# Nanobody substitutions at the surface of a Natronococcus DUF7344 domain

A binder at this site must cover nonpolar side chains that lie among charged and polar ones. Burying the former is generally favorable, while taking the latter out of water carries a cost unless they find new partners. The target is a DUF7344 domain-containing protein from Natronococcus, possibly a single domain of it, and the binder is a 124-residue nanobody.

Target sequence: MSDRRRVALEILAEYTEPFGLDELAVAIANREAELKADGEERPSVEQVAVTLHHAHLPRLADAGVIEYEPESRRIDPGNFSAGSLRRN

Starting nanobody: QVQLQESGGGLVQAGGSLRLSCAASGRTERLLAMGWFRQAPGKEREFVAAVRWISGSTYYADSVKGRFTISRDNAKNTVFLQMNSLKPEDTAVYYCAGSTEIRDPGRPEGYDYWGKGTQVTVSS

A model of the two together, with the target as the first chain:
């Protein structure tokens, strides 16, 4: 999933309310499924959630892009999401 | 694709109650929110209520707060709108809507799937 972090950033930049890890995982799976060639499987929501929880969200929080509360699995995109990370 | 089917509309006297249902089928694992919109003759479609599919967070238009309750069945794939203290101005076609994004729930542009609507008529 070479573009998972980029897809996550695109979604985070478009949404200003807090949401849960599981909601983000479904949103990413939806978008990744739209990007794949016909016949490729939709990514497992569980696998997406695992990589978000352990890798991507901690790195984004460390970079100041989001706030991530690992115990509650709550993501706050806040003011940090406002357009500054949109790159093609 | 996701298919949405409303039910529960009808004729009721002012002050009465109705419960609308919306059953989702198809690729429902994609759903992130469901909501209700309504449209009266000669008027623009307006937001009524929405619920986030996973978190259960709810949203209401000011005109229905305290009177309407949106809920999701624990068996999943069905959303309800309990409408109490109905007024003649609640008369409209009620549309169920579903979204695969987690965006502003009050905007119809954020919803990808729509039911055909169910008529609610509140007589004085």
């Amino acid at each position: 999933m070479s573009d998972r972090r980029r897809v996550a950033l695109e979604i985070l930049a478009e949404y200003t309310e807090p949401f849960g890890l599981d909601e983000l995982a479904v949103a990413i799976a939806n978008r990744e499924a739209e990007l794949k060639a016909d016949g490729e499987e939709r990514p497992s929501v569980e696998q997406v959630a695992v990589t978000l929880h352990h890798a991507h969200l901690p790195r984004l929080a460390d970079a100041g892009v989001i706030e991530y509360e690992p115990e509650s699995r709550r993501i706050d995109p806040g003011n940090f999401s406002a357009g500054s990370l949109r790159r093609n | 694709q996701v298919q949405l089917q409303e039910s529960g509309g009808g004729l009721v006297q002012a002050g009465g109650s109705l419960r609308l249902s919306c059953a989702a089928s198809g690729r429902t694992e994609r759903l992130l929110a469901m909501g209700w919109f309504r449209q009266a003759p000669g008027k623009e479609r307006e937001f009524v209520a929405a619920v986030r599919w996973i978190s259960g967070s709810t949203y209401y238009a000011d005109s229905v707060k305290g009177r309407f309750t949106i809920s999701r069945d624990n068996a999943k794939n069905t959303v309800f709108l309990q409408m109490n203290s109905l007024k003649p101005e609640d008369t409209a076609v009620y549309y169920c809507a579903g979204s695969t994004e987690i965006r502003d729930p009050g905007r119809p542009e954020g919803y990808d799937y729509w039911g055909k609507g169910t008529q609610v008529t509140v007589s004085s």

All structures and effects described here come from computational prediction, not measurement. Residues are numbered sequentially along each chain, without an antibody numbering scheme. Every substitution is in the binder and is made in the parent sequence, meaning the best design so far.

## CDR1 and CDR3 against the target's helices

Trial 1 makes R30Y in CDR1, a predicted winner for binding the target. The original arginine lies against target Asn30, hydrogen-bonds to it through the backbone and forms a salt bridge with target Glu34. Tyrosine gives up the salt bridge, keeps the Asn30 interactions and also rests against target Arg42. An aromatic ring may be a better neighbor for that arginine than another positive charge. In CDR3, Pro105 gains contact with target Tyr15, while Ile102 loses its backbone hydrogen bond to it. R30Y is carried forward.

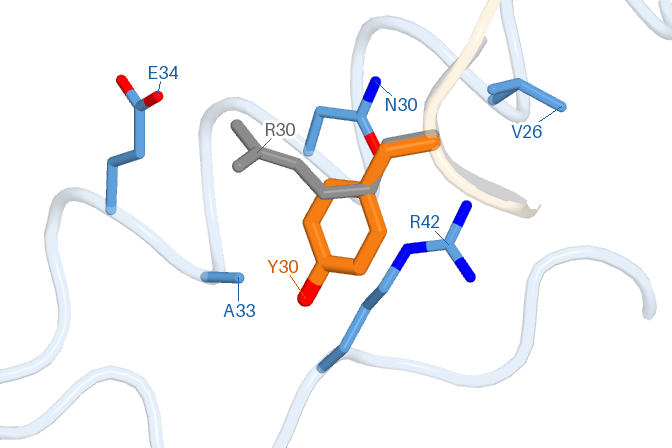
R30Y, with the old side chain in gray, the new one in orange and target Val26, Asn30, Ala33, Glu34 and Arg42 in blue. Here and below, any dashes link polar atoms that lie close in one sampled model; only those that persist from model to model count as bonds in the text.

Trial 2 makes E101V in CDR3, and predicted binding is steady. The glutamate pairs with target Arg31 but also sits near target Glu14 and Glu34. Valine makes no lasting contact, and binder Arg103 gains a salt bridge to Glu14. The lost attraction and relieved repulsion may roughly cancel. The parent sequence stays.

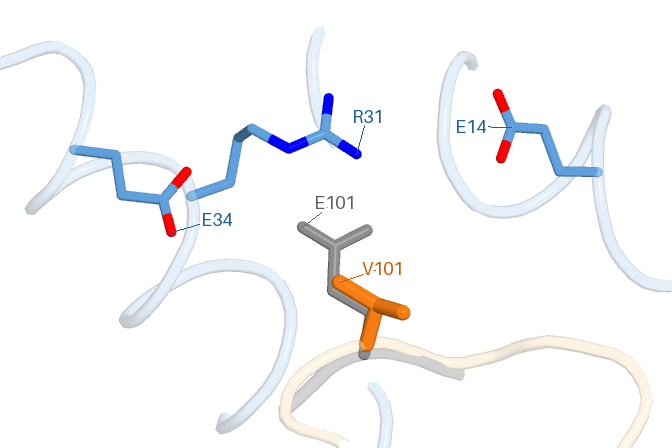
E101V with target Glu14, Arg31 and Glu34.

Trial 3 combines Y30K, L32F, I54V and P105L, and the variant loses much of its predicted affinity. In the parent sequence, Leu32 of CDR1 covers target Glu23, Val26 and Ala27, and Ile54 of CDR2 meets target Asp22 and Glu23. These change along with the residues facing target Arg42 and Tyr15. No reliable bound arrangement emerges, so the cause cannot be assigned.

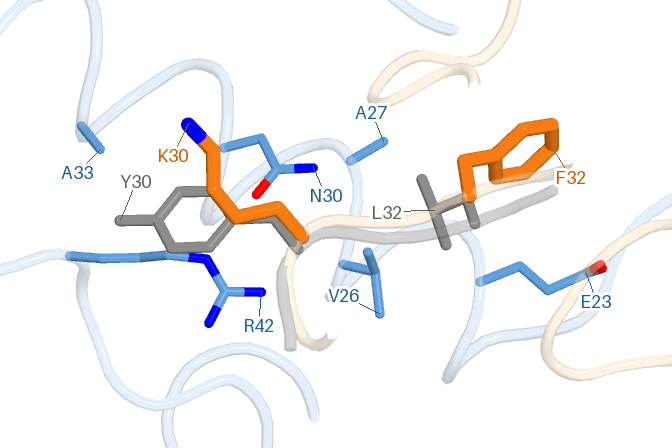
Y30K and L32F with target Glu23, Val26, Ala27, Asn30 and Arg42.

Trial 4 pairs L32A with I102P, which together are expected to weaken binding greatly. Binder Ile102 occupies a largely nonpolar patch formed by target Ile11, Tyr15, Phe19, Glu23 and Ala27, next to the surface covered by binder Leu32. The variant cannot be placed with confidence. Shortening one side chain and constraining the backbone at the other plausibly undoes this packing.

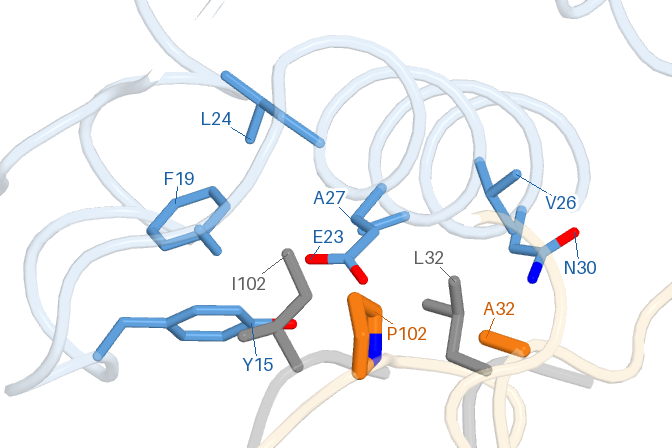
I102P and L32A with target Tyr15, Phe19, Glu23, Val26 and Ala27.

Trial 5 introduces Y30L, L32Q, Y59R and I102V, for which we would expect binding far weaker than the parent sequence's. The set removes the ring beside target Arg42, makes position 32 polar, shortens position 102 and replaces a CDR2 tyrosine that hydrogen-bonds to target Glu17. The binding geometry is uncertain, and any of these changes could contribute.

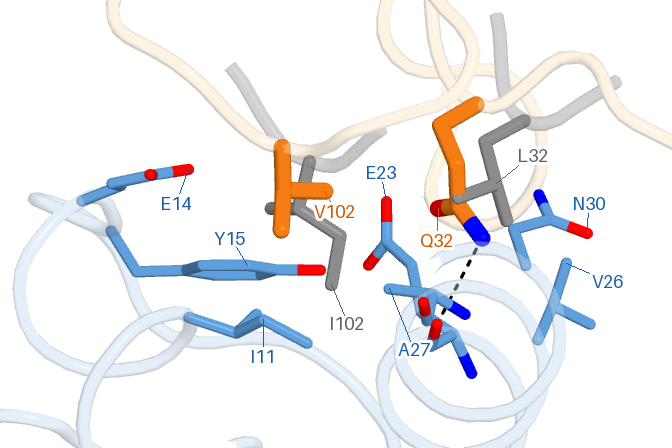
I102V and L32Q with target Ile11, Tyr15, Glu23, Val26 and Ala27.

## The polar rim and the neighboring loops

Trial 6 joins E29L in CDR1 with Y59I in CDR2, a predicted loser for binding. Binder Glu29 has a backbone hydrogen bond to target Arg42, and binder Tyr59 has its bond to target Glu17. Neither aliphatic replacement holds a contact, and binder Tyr30 shifts from Arg42 to target Val26 and Val45. The lost polar links are a likely explanation, though their shares are unknown.

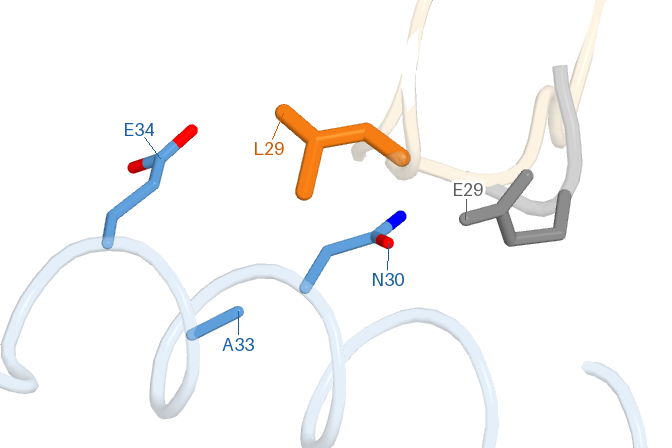
E29L, with the old binder laid onto the new pose, near target Asn30, Ala33 and Glu34.

Trial 7 tests Y30D, T100I, I102T and P105G, and computed binding is much lower. The binder loses its ring beside target Arg42 and nonpolar bulk near target Tyr15. Its Thr100 in CDR3, which bonds to target Asn30 through the backbone, also changes. Poorer hydrophobic burial is plausible, but there is no dependable model of the complex to confirm it.

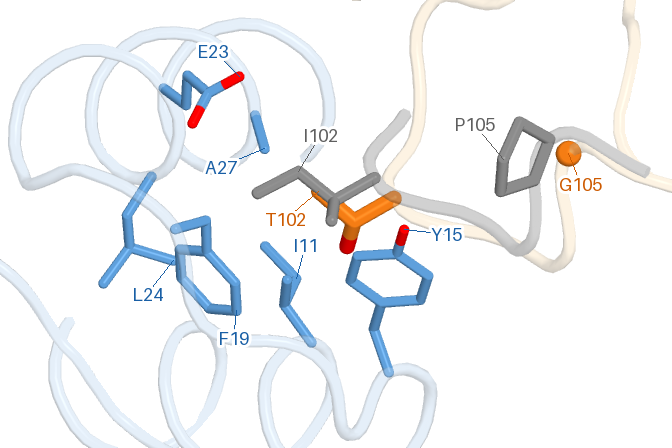
I102T and P105G, laid onto the earlier design's pose, with target Ile11, Tyr15, Phe19 and Ala27.

Trial 8 combines E29S, E101V, I102L and G110Y, and the variant gains predicted affinity. Binder Ser29 keeps the backbone bond to target Arg42 and adds further hydrogen bonding to it. Binder Leu102 covers much the same patch as isoleucine, apart from target Ala27. In CDR3, Val101 and Tyr110 make no persistent contact, Pro105 leaves target Tyr15, and Arg103 settles against target Glu14 in a salt bridge. E101V alone was neutral, which points toward the other substitutions or their combination. All four are carried forward.

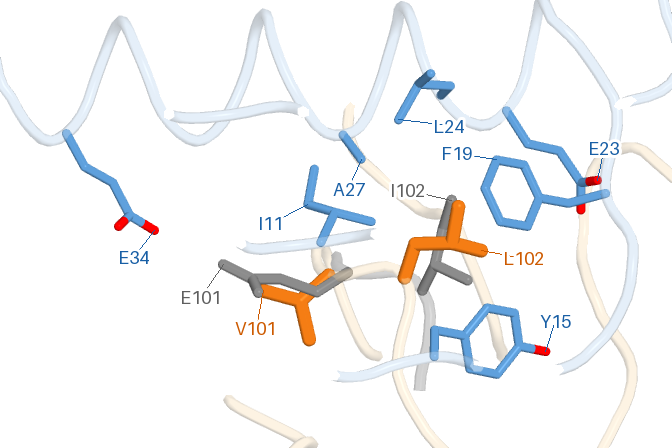
I102L and E101V with target Ile11, Tyr15, Phe19, Glu23 and Glu34.

Trial 9 pairs W53P in CDR2 with G106E in CDR3, and the pair is expected to improve binding. Neither position is in stable contact with the target before or after, but CDR2 rearranges. Binder Arg52 gives up salt bridges with target Glu17 and Glu23 and a bond to the target Pro18 backbone, and now lies against target Tyr15. Binder Ile54 reaches target Val26, and binder Ser55 hydrogen-bonds to Glu23. The benefit is probably indirect, through loop shape. Both substitutions join the parent sequence.

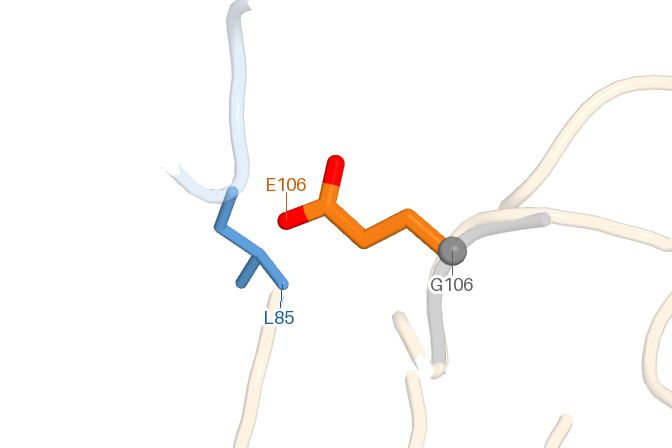
G106E with target Leu85.

## The surface around target Asn30 and Tyr15

Trial 10 makes T100Y in CDR3, for which we would expect weaker binding than the parent sequence's. Tyrosine retains the backbone bond to target Asn30 and adds packing against it. However, binder Ser29 loses its hydrogen bond to target Arg42, and binder Arg27 comes close to that same positive charge. The larger ring may disturb CDR1 at a cost exceeding its own added contact.

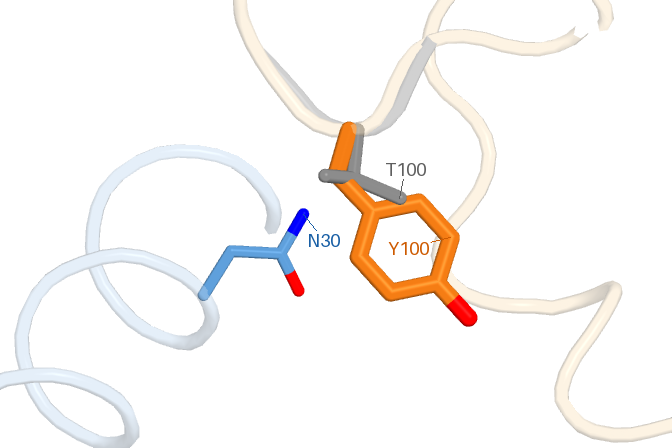
T100Y with target Asn30.

Trial 11 makes L32G in CDR1, a heavy predicted loser for binding. Glycine removes the side chain covering target Glu23, Val26 and Ala27, and the binder no longer adopts a well-defined position. This substitution stands alone, so it shows that the modelled interface depends on Leu32, probably for packing and perhaps for loop shape too.

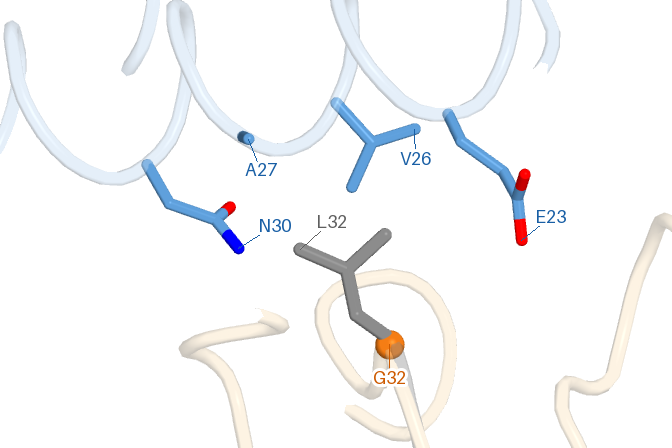
L32G, laid onto the earlier design's pose, with target Glu23, Val26, Ala27 and Asn30.

Trial 12 pairs T100D with P105F in CDR3, and predicted binding is lower. Binder Asp100 keeps the backbone bond to target Asn30 but brings negative charge near target Glu34. Binder Phe105, like proline, only grazes target Tyr15. Binder Arg52 returns from Tyr15 to target Pro18 and Glu23, while CDR1 loses the Ser29 hydrogen bond and the packing of Tyr30 against target Asn30. Repulsion and these shifts may both contribute.

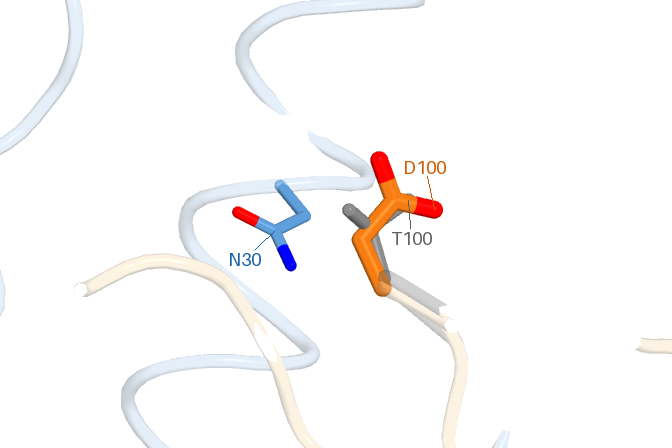
T100D with target Asn30.

Trial 13 combines L102F and P105V in CDR3, and the variant loses predicted affinity. Binder Leu102 now touches target Ile11, Tyr15, Phe19 and Ala27, and phenylalanine exchanges Ala27 for target Glu23. Binder Ser55 loses its bond to Glu23, and Val105 lacks even proline's faint contact with Tyr15. The ring may fit the patch less well, although its effect is not isolated.

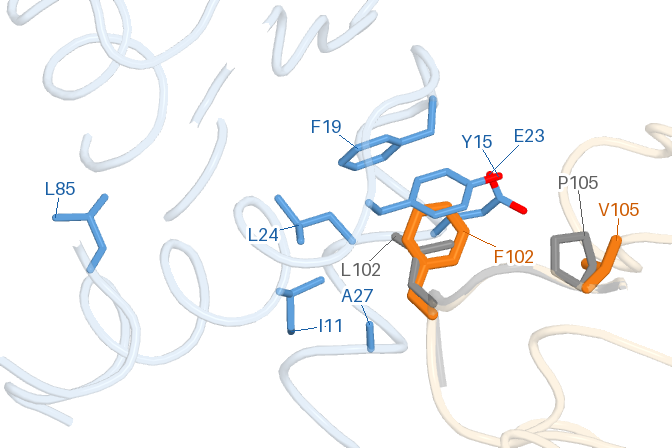
L102F and P105V with target Ile11, Tyr15, Phe19, Glu23 and Ala27.

## The flanks at target Arg42 and Glu23

Trial 14 introduces Y30S, I54L, V101S and D104P, which are expected to weaken binding sharply. Binder Ser30 keeps only its backbone bond to target Asn30, and Leu54 no longer reaches target Val26. In CDR3, Ser101 stays clear of the target, while Pro104 meets target Tyr15 more fully than aspartate does. Binder Ser29, Arg52 and Ser55 also lose interactions, suggesting a general loosening that the new contact cannot offset.

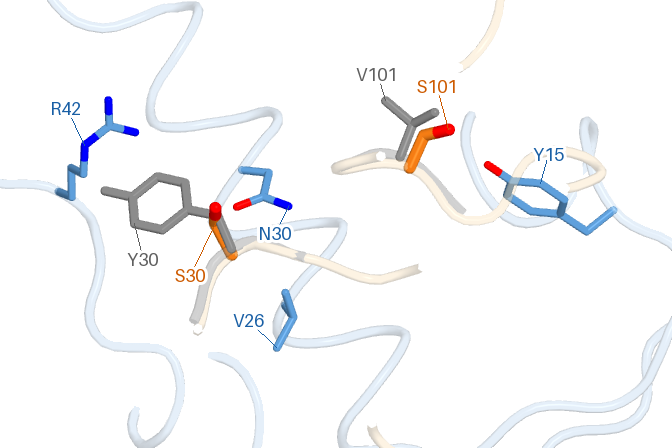
Y30S and V101S with target Tyr15, Val26, Asn30 and Arg42.

Trial 15 makes S29Y in CDR1, for which we would expect weaker binding than the parent sequence's. Serine hydrogen-bonds to target Arg42, whereas tyrosine merely brushes target Val26. The long aromatic side chain apparently cannot position its hydroxyl to replace that bond.

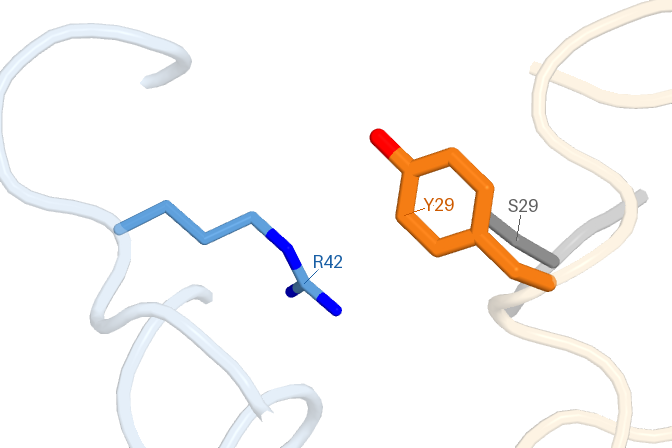
S29Y with target Arg42.

Trial 16 tests L32I, I54V, L102K and D104L, together a heavy predicted loser for binding. The set reshapes the binder's contacts with target Val26, alters a marginal contact with target Tyr15 and puts a charge at the position facing target Ile11 and Phe19. Burying lysine would be costly, but with no credible bound structure this remains an inference.

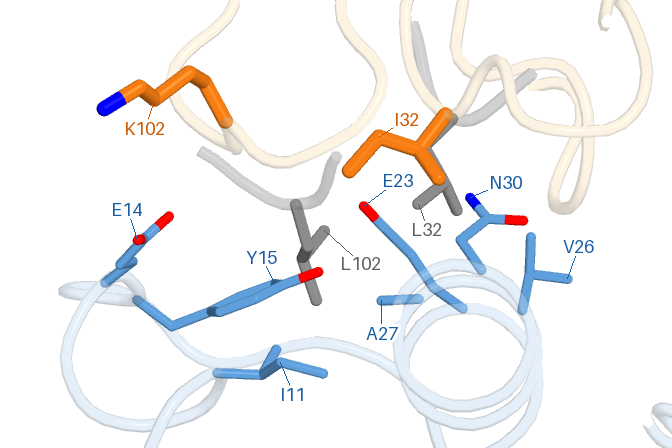
L102K and L32I with target Ile11, Tyr15, Glu23, Val26 and Ala27.

Trial 17 combines S29D, Y30D, S55R and L102I, and computed binding is far lower. Binder Asp29 loses the bond to target Arg42, while Asp30 trades aromatic packing for a salt bridge with it. In CDR2, Arg55 reaches target Pro18, Phe19 and Glu23 but approaches target Arg74, and Ile54 leaves target Val26. Binder Ile102 touches Glu23 but misses target Ile11 and Ala27. The new contacts seem unable to repay the lost packing and added repulsion.

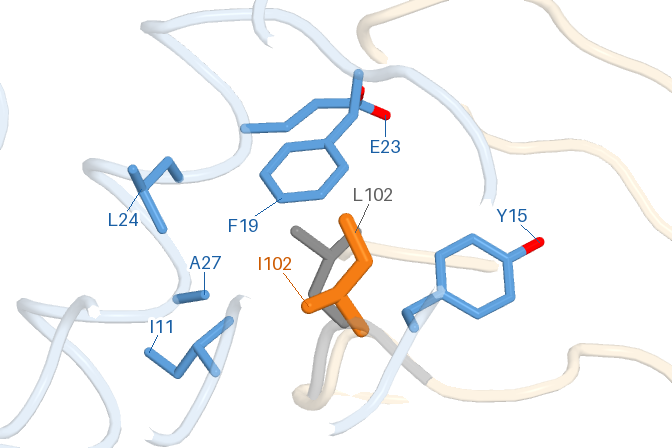
L102I with target Ile11, Tyr15, Phe19, Glu23 and Ala27.

## The complete interface

The best design is the one from trial 9, carrying E29S, R30Y, W53P, E101V, I102L, G106E and G110Y. It is predicted to bind far better than the starting nanobody, and its interface is modelled with confidence.

Final nanobody: QVQLQESGGGLVQAGGSLRLSCAASGRTSYLLAMGWFRQAPGKEREFVAAVRPISGSTYYADSVKGRFTISRDNAKNTVFLQMNSLKPEDTAVYYCAGSTVLRDPERPEYYDYWGKGTQVTVSS

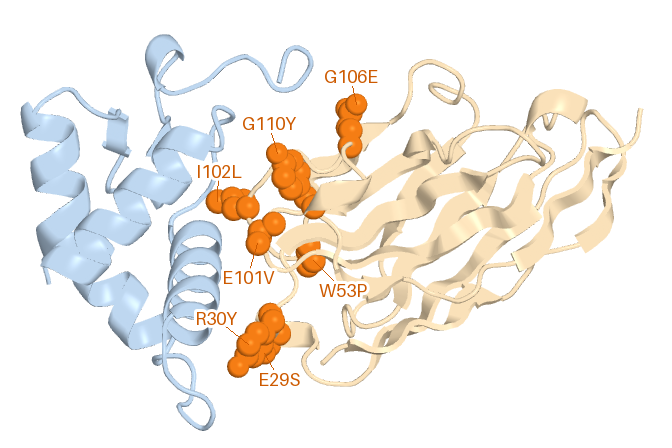
The final complex, with the target in pale blue, the binder in pale orange and side chains that differ from the start as orange spheres.

The predictions favor a center of medium-sized aliphatic side chains. Binder Leu32 covers target Val26 and Ala27, Ile54 lies along target Asp22, Glu23 and Val26, and Leu102 fills the patch at target Ile11, Tyr15 and Phe19. Of these, only position 32 is tested alone. In CDR1, they favor an aromatic Tyr30 against target Asn30 and Arg42, with a small hydrogen-bonding Ser29 beside it. Compact, uncharged Thr100 bonds to target Asn30 through the backbone. At the rim, binder Ser55 bonds to target Glu23, Arg52 engages target Tyr15, and Arg103 pairs with target Glu14. The favored design also retains Pro53 and Glu106, which appear to act indirectly.

The predictions argue against removing the side chain at binder position 32 or placing a bulky ring at 29 or 100. Less directly, they disfavor polar or charged residues at 102, like charges near target Glu34 or Arg74, and giving up close packing to gain a salt bridge.